Engineer: How can a nanobody grip a surface that mixes greasy helical side chains with both positive and negative charges? That is the problem posed by this site on a bacterial ribosomal protein S18-alanine N-acetyltransferase.

The target reads: MRKPAPRLAEGFRARFRTWELQAEPYGPEHLPAVLALEDACFAAPWSEQLLREEAQPRSHAWNLVVRVDGAVRAFLFNWVVLDEMHLLNFAVDPPLQGRGIGGFLMDWMLAEAARNGYRRVSLEVRASNESAIALYTSRGFRRVFVRKGYYTDNDEDALIMVCDLEAPDAR

The starting nanobody reads: EVQLVESGGGLVQAGGSLRLSCVASGIDSLRGLKAWYRQPPGNERDWVATIFNEVMLYADSVKGRFTVSRDNAKNTLYLQMNSLEPEDTATYYCWDGKSQIWGQGTLVTVSS

Predicted complex (target, then binder):
Amino acid sequence: MRKPAPRLAEGFRARFRTWELQAEPYGPEHLPAVLALEDACFAAPWSEQLLREEAQPRSHAWNLVVRVDGAVRAFLFNWVVLDEMHLLNFAVDPPLQGRGIGGFLMDWMLAEAARNGYRRVSLEVRASNESAIALYTSRGFRRVFVRKGYYTDNDEDALIMVCDLEAPDAR
Amino acid sequence: EVQLVESGGGLVQAGGSLRLSCVASGIDSLRGLKAWYRQPPGNERDWVATIFNEVMLYADSVKGRFTVSRDNAKNTLYLQMNSLEPEDTATYYCWDGKSQIWGQGTLVTVSS
Repeated sequence: MRKPAPRLAEGFRARFRTWELQAEPYGPEHLPAVLALEDACFAAPWSEQLLREEAQPRSHAWNLVVRVDGAVRAFLFNWVVLDEMHLLNFAVDPPLQGRGIGGFLMDWMLAEAARNGYRRVSLEVRASNESAIALYTSRGFRRVFVRKGYYTDNDEDALIMVCDLEAPDAR
Repeated sequence: EVQLVESGGGLVQAGGSLRLSCVASGIDSLRGLKAWYRQPPGNERDWVATIFNEVMLYADSVKGRFTVSRDNAKNTLYLQMNSLEPEDTATYYCWDGKSQIWGQGTLVTVSS
């Protein structure tokens, strides 16, 4: 029997450099913006059907959209099982990439997971995606496995990366 | 080896302010995960605030009143506590995530 996931924040509001960032739960009203981000960011985007299904409330999902100065320009989609978190999909609008927003969002997600007792976060990333790998490595993710031919659009391998989280001994 | 030393605690009237400091030694940078916890008399430790790079998180009970920050040049973490309430009475501890080290604590007493 799996333990219930700890309560995770439903969003945040923060000033980061020159931007006002606001995170909120992903829902059906966000679907057009998330579809546009998927198409802009990924060679093999998630289908509209999958994105629509993910917009429904689910106990294992922690899915946020992020407004940058009022417009949805990023998102983080996670599933949680017991004390583990899996980052399934993470995007920042291309014109905003390389400006630190992705790093801030990653740091926020990791800090929130750690304070809620999650022990690790895992993800898959294309072996060729050097900038994403560098971002994840700088935040403490390490490569633990290679899944051959994981990405079906070009048979590219996935790196499985894991970040171990530290929390005080609450007991 | 890592050591954390808290200071700045004391007695203050309700509505007052205090600034706590946590001086770190044996750490090259304060950029990793750090947090403030507090232990009210006769109770378990409660999370107060987290700082990680440019991200700050706060417990609901202190949002808007407390601010966590750091000064890397002084290897010091701060907790600015405003609008203090008697329920804030506790021993306050800083914690370093990477080393898992706690400070020895500093006592804050808020009188009504």

Analyst: It has to cover nonpolar groups without stranding charged ones. Every structure and outcome here is computed, and none is measured. Numbering runs sequentially along each chain, following no antibody scheme. Mutations are always in the binder, and the parent is the best design so far.

Engineer: Take glycine in place of Asn53, a CDR2 residue that hydrogen-bonds to target Asp107. Would this candidate outcompete the parent?

Analyst: No, it is predicted to lose badly. No reliable pose emerges, so this arrangement of the loop may depend on the asparagine.

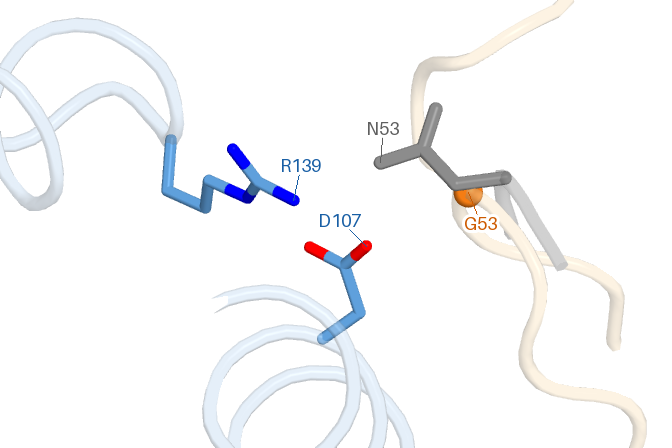
Glycine in place of Asn53, near target Asp107 and Arg139, with old side chains gray, new ones orange and target residues blue. Dashes in these pictures mark polar contacts in a single prediction; only those that persist from model to model count as bonds in the text.

Engineer: With arginine in place of Lys98, which sits in CDR3 without any steady target contact, does binding go down?

Analyst: Yes, predicted binding drops steeply, and the pose becomes uncertain. The contacts don't explain why.

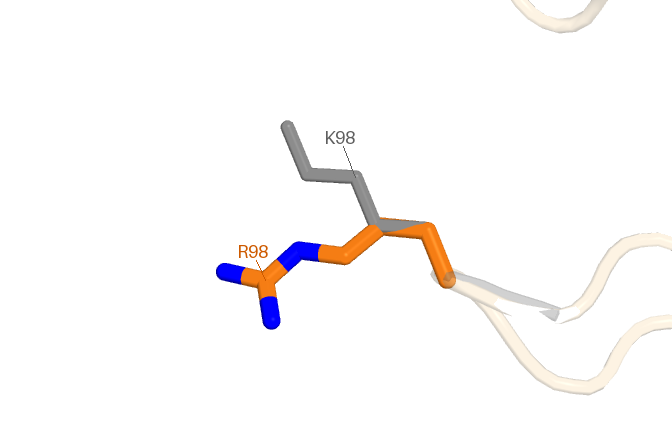
Arginine in place of Lys98, with no target residue close enough to draw.

Engineer: Next is isoleucine in place of Phe52, whose CDR2 ring rests on target Asp107, Leu110 and Ala111. Does it hold on more tightly?

Analyst: Seemingly not; its modelled grip loosens greatly, with no dependable pose. The smaller side chain perhaps leaves this helix too thinly covered.

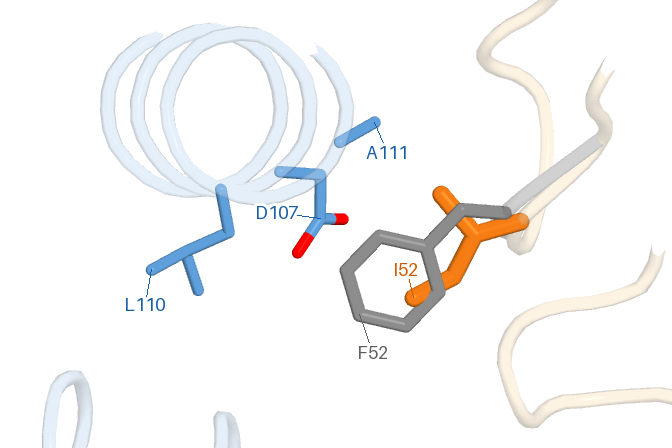
Isoleucine in place of Phe52, overlaid beside target Asp107, Leu110 and Ala111.

Engineer: Now pair isoleucine in place of Phe52 with phenylalanine in place of Val55, which touches target Phe104, Asp107 and Trp108. Does that bring stronger binding?

Analyst: Yes, stronger binding is predicted, and this becomes the parent. Ile52 keeps that position's contacts, while Phe55 adds target Ala111 to valine's. Phe55 rescues the isoleucine, probably by supplying a broad ring beside the target's aromatics.

The pose also shifts. Binder Leu33 meets target Leu165, binder Tyr37 trades target Pro168 for a hydrogen bond to the Ala167 backbone, and binder Arg31 approaches target Arg139. Binder Trp47 and Glu54 lose target Arg115 and Phe16, respectively.

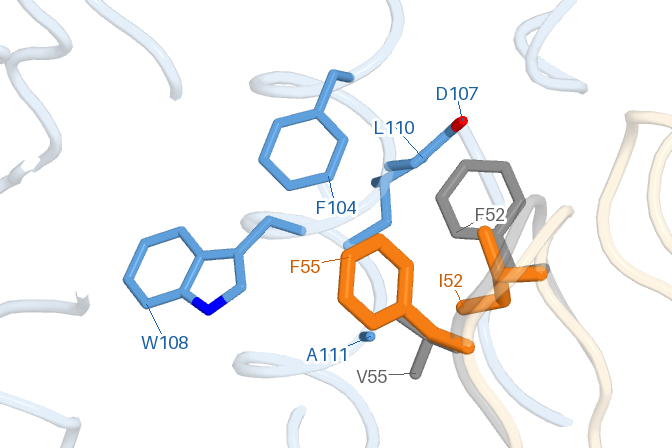
Isoleucine in place of Phe52 and phenylalanine in place of Val55, by target Phe104, Asp107, Trp108, Leu110 and Ala111.

Engineer: Gln100 in CDR3 lies against target Arg142 and hydrogen-bonds to target Asp164. Would asparagine in place of Gln100 beat the parent?

Analyst: No, it is expected to fall far behind, without a trustworthy pose. One carbon shorter, the amide may no longer reach target Asp164.

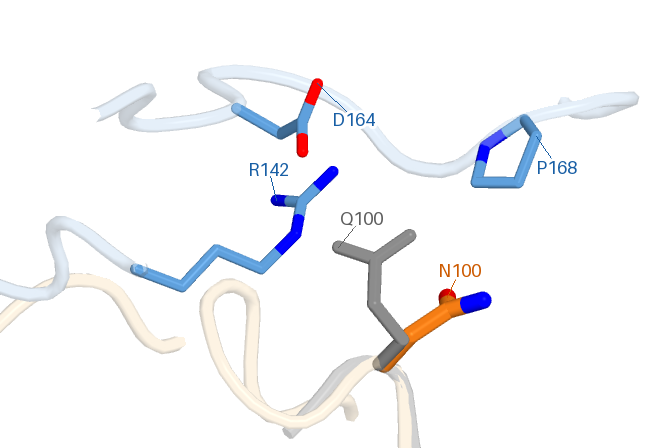
Asparagine in place of Gln100, overlaid near target Arg142, Asp164 and Pro168.

Engineer: Consider isoleucine in place of Gly32, which grazes target Ser138, Arg139 and Gly140 from CDR1, plus glycine in place of Phe55 on the helix. Does binding fall?

Analyst: Yes, sharply in the prediction, and no clear pose remains. Crowding at 32 or losing the ring at 55 could each be responsible.

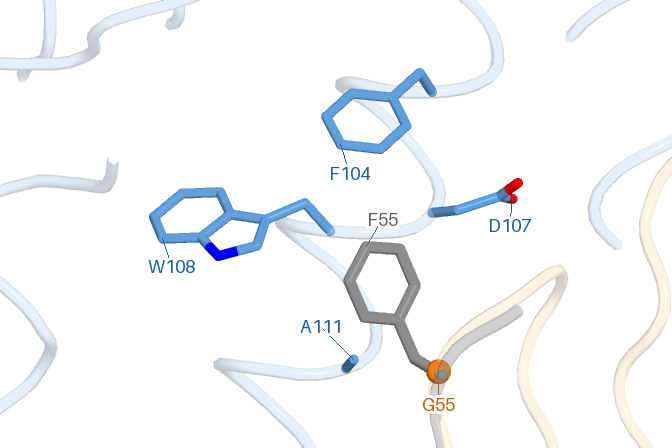
Glycine in place of Phe55, overlaid by target Phe104, Asp107, Trp108 and Ala111.

Engineer: What about glycine in place of Arg31, near target Arg139, with aspartate in place of Leu57, which contacts target Ala114 and Arg115? Is the hold tighter?

Analyst: Seemingly not; the computed hold is much looser. Gly31 only brushes target Ser138. Asp57 keeps target Arg115, without a salt bridge, and loses Ala114, although binder Asp46 gains a bridge to target Arg171. Putting charge on a nonpolar contact may be costly, but the mutations aren't separated.

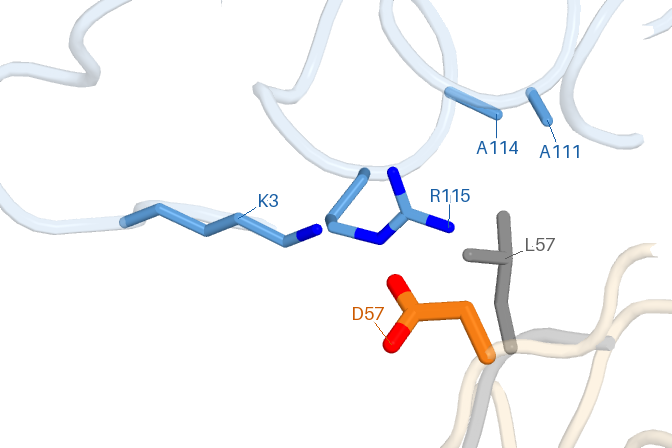
Aspartate in place of Leu57, near target Ala111, Ala114 and Arg115.

Engineer: Next come tyrosine in place of Lys98, now against target Gly140, and lysine in place of Gln100, the partner of target Asp164. Does stronger binding result?

Analyst: No, predicted binding weakens. Tyr98 touches target Thr137, Gly140 and Arg142, and binder Arg31 leaves target Arg139. Lys100 forms a salt bridge with target Asp164 but sits beside positive Arg142, which may offset it. Neither mutation can be blamed alone.

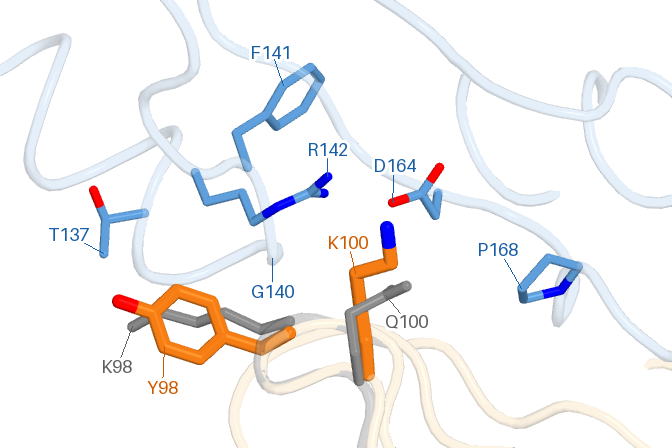
Tyrosine in place of Lys98 and lysine in place of Gln100, near target Thr137, Gly140, Arg142 and Asp164.

Engineer: Trp95 in CDR3 spreads over target Asp164, Glu166 and Ala167. Would lysine in place of Trp95 outcompete the parent?

Analyst: No, it is predicted to lose heavily, with no settled pose. Despite the nearby acids, a flexible charged chain probably cannot replace the broad, flat indole.

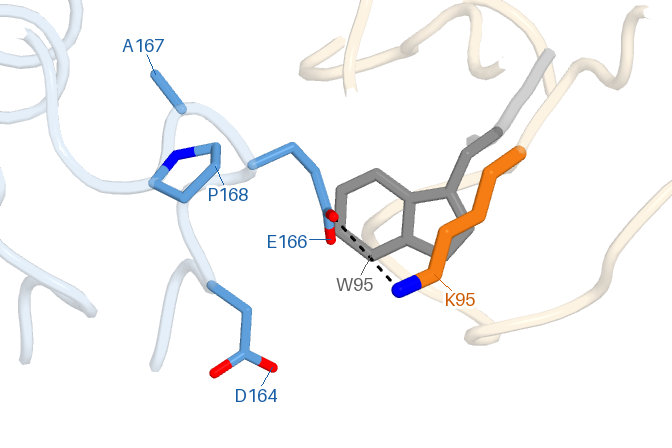
Lysine in place of Trp95, near target Asp164, Glu166, Ala167 and Pro168.

Engineer: Leu33 in CDR1 leans on target Leu165. With glycine in place of Leu33, does binding decline?

Analyst: Yes, the modelled decline is large and the pose unreliable. Removing the side chain presumably forfeits the hydrophobic contact between the leucines.

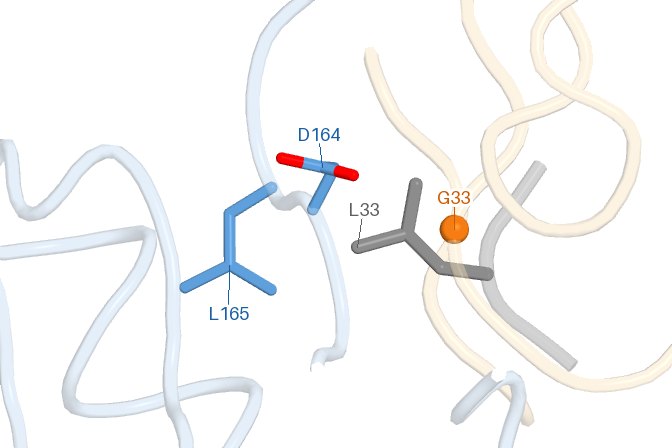
Glycine in place of Leu33, near target Asp164 and Leu165.

Engineer: And does arginine in place of Leu33, facing that same target leucine, grip more tightly?

Analyst: Apparently not; the predicted grip is far weaker, again without a credible pose. Taken with glycine, this suggests the position needs nonpolar bulk.

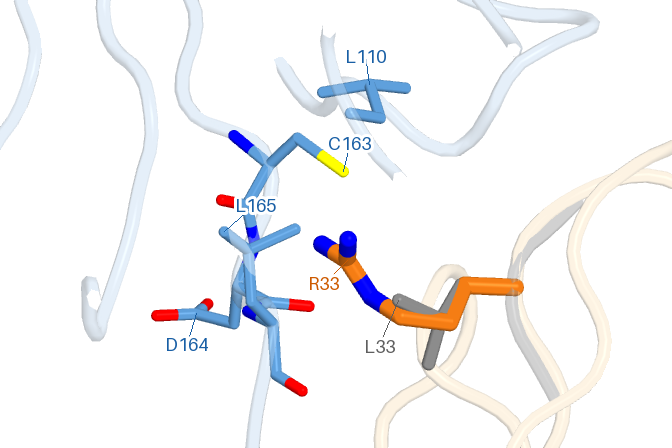
Arginine in place of Leu33, overlaid near target Leu110, Cys163, Asp164 and Leu165.

Engineer: Take tyrosine in place of Phe55, beside target Phe104 and Trp108, with isoleucine in place of Trp95, over target Asp164, Glu166 and Ala167. Is binding strengthened?

Analyst: No, computed binding weakens greatly, and the placement is uncertain. The added hydroxyl may be awkward to bury, or isoleucine may cover too little; this candidate cannot say which.

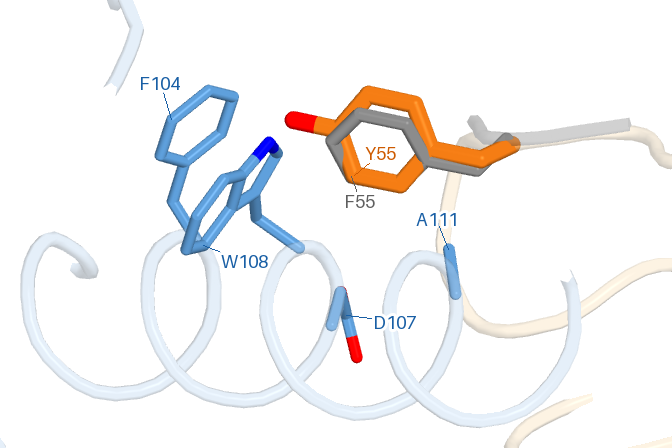
Tyrosine in place of Phe55, overlaid by target Phe104, Asp107, Trp108 and Ala111.

Engineer: Asn53 still hydrogen-bonds to target Asp107. Would glycine in place of Asn53 outcompete the present parent?

Analyst: Yes, it is predicted to win, and it becomes the parent. Gly53 only skims target Asp107. With Ile52 and Phe55 as neighbours, the hydrogen bond seems dispensable, and glycine may let the loop settle more easily. The same mutation fares very differently in the starting design, so context matters.

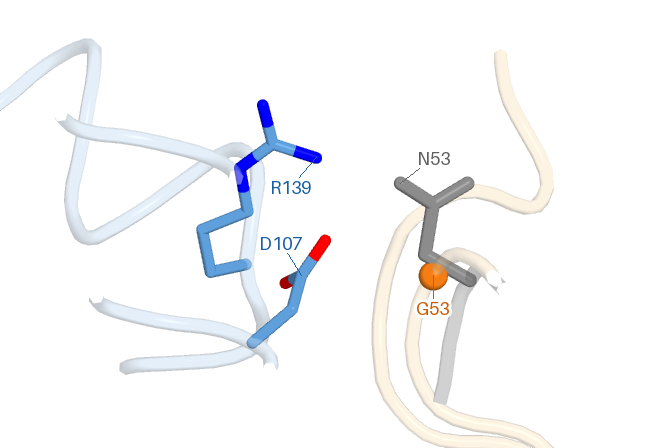
Glycine in place of Asn53, near target Asp107 and Arg139.

Engineer: Gly32 now makes a backbone-to-backbone hydrogen bond with target Ser138. With leucine in place of Gly32, does binding go down?

Analyst: Yes, a long way in the prediction. That bond disappears, Leu32 merely grazes target Thr137, Ser138 and Gly140, and binder Lys98 loses target Thr137. A bulky side chain likely keeps the backbones apart, which would also fit the isoleucine candidate.

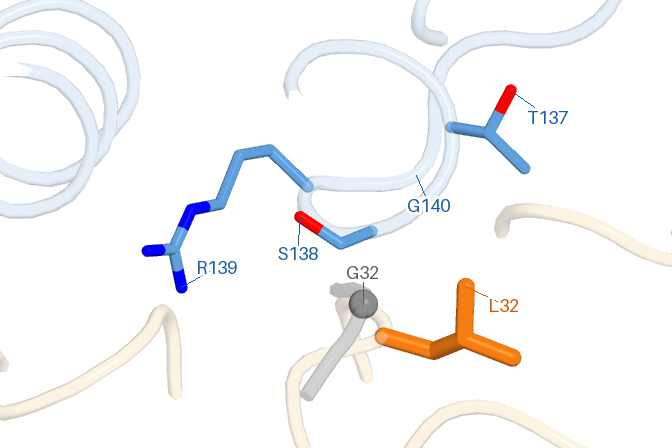
Leucine in place of Gly32, near target Thr137, Ser138, Arg139 and Gly140.

Engineer: Does arginine in place of Gln100, which still meets target Arg142 and Asp164, hold on more tightly?

Analyst: Seemingly not; the modelled grip stays similar, so the parent stands. Arg100 forms a salt bridge with target Asp164, and binder Arg31 gains one with target Asp107. Repulsion between Arg100 and target Arg142 may cancel the benefit.

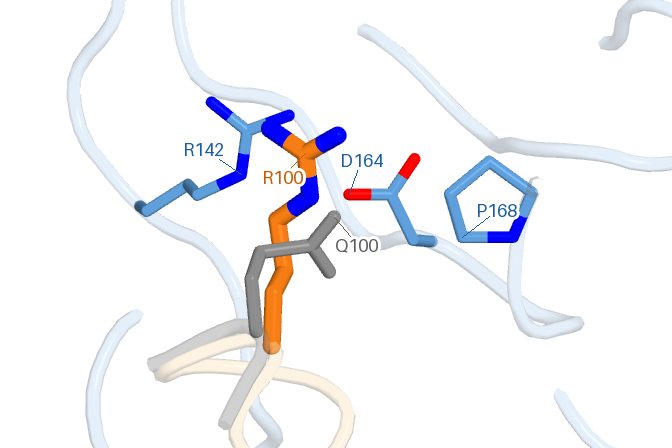
Arginine in place of Gln100, near target Arg142, Asp164 and Pro168.

Engineer: The parent's Arg31 lies close to target Arg139. Does aspartate in place of Arg31 bring stronger binding?

Analyst: Yes, predicted binding strengthens, and the mutation is kept. Asp31 rests against target Arg139 and forms a salt bridge with it, plausibly turning repulsion into attraction.

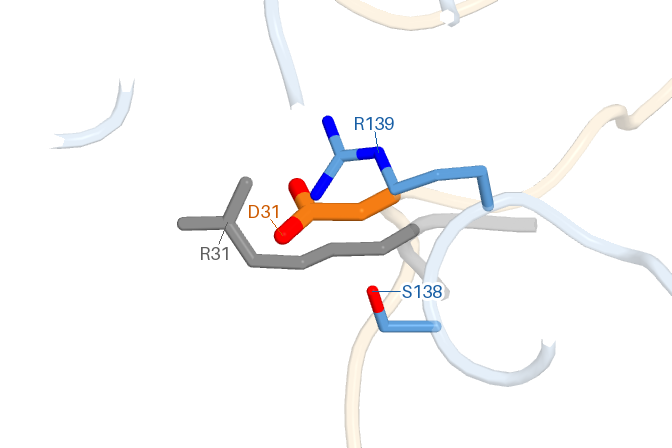
Aspartate in place of Arg31, near target Ser138 and Arg139.

Engineer: Which design comes out best overall?

Analyst: That one, carrying Asp31, Ile52, Gly53 and Phe55. It is predicted to bind far better than the start, with a confidently modelled interface.

Its sequence is: EVQLVESGGGLVQAGGSLRLSCVASGIDSLDGLKAWYRQPPGNERDWVATIIGEFMLYADSVKGRFTVSRDNAKNTLYLQMNSLEPEDTATYYCWDGKSQIWGQGTLVTVSS

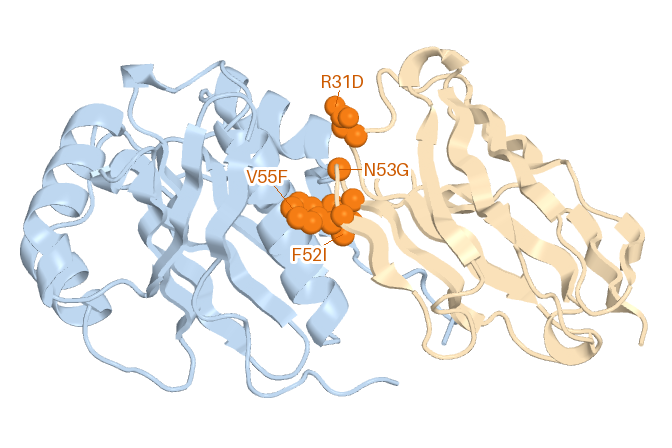
The final complex, target pale blue and binder pale orange, with side chains that differ from the start as orange spheres.

Engineer: So what does this target want from a binder?

Analyst: The predictions favor nonpolar cover on the target helix from Phe104 to Arg115, supplied by binder Phe55, Ile52 and Leu57. Ile52 and Gly53 are favored only in designs containing Phe55. In CDR1, they favor an acid at 31 facing target Arg139, glycine at 32 for the backbone bond to target Ser138, and leucine at 33 against target Leu165.

In CDR3, they favor keeping broad Trp95, Lys98, and a long polar side chain at 100 that reaches target Asp164, where arginine does no better than glutamine. Framework Tyr37, Arg45, Asp46 and Trp102 meet the target's tail from Ala167 to Arg171, though none is mutated here.

They argue against bulk at binder position 32, a shortened amide at 100, positive charge facing target Arg139, and stripping or charging the nonpolar contacts.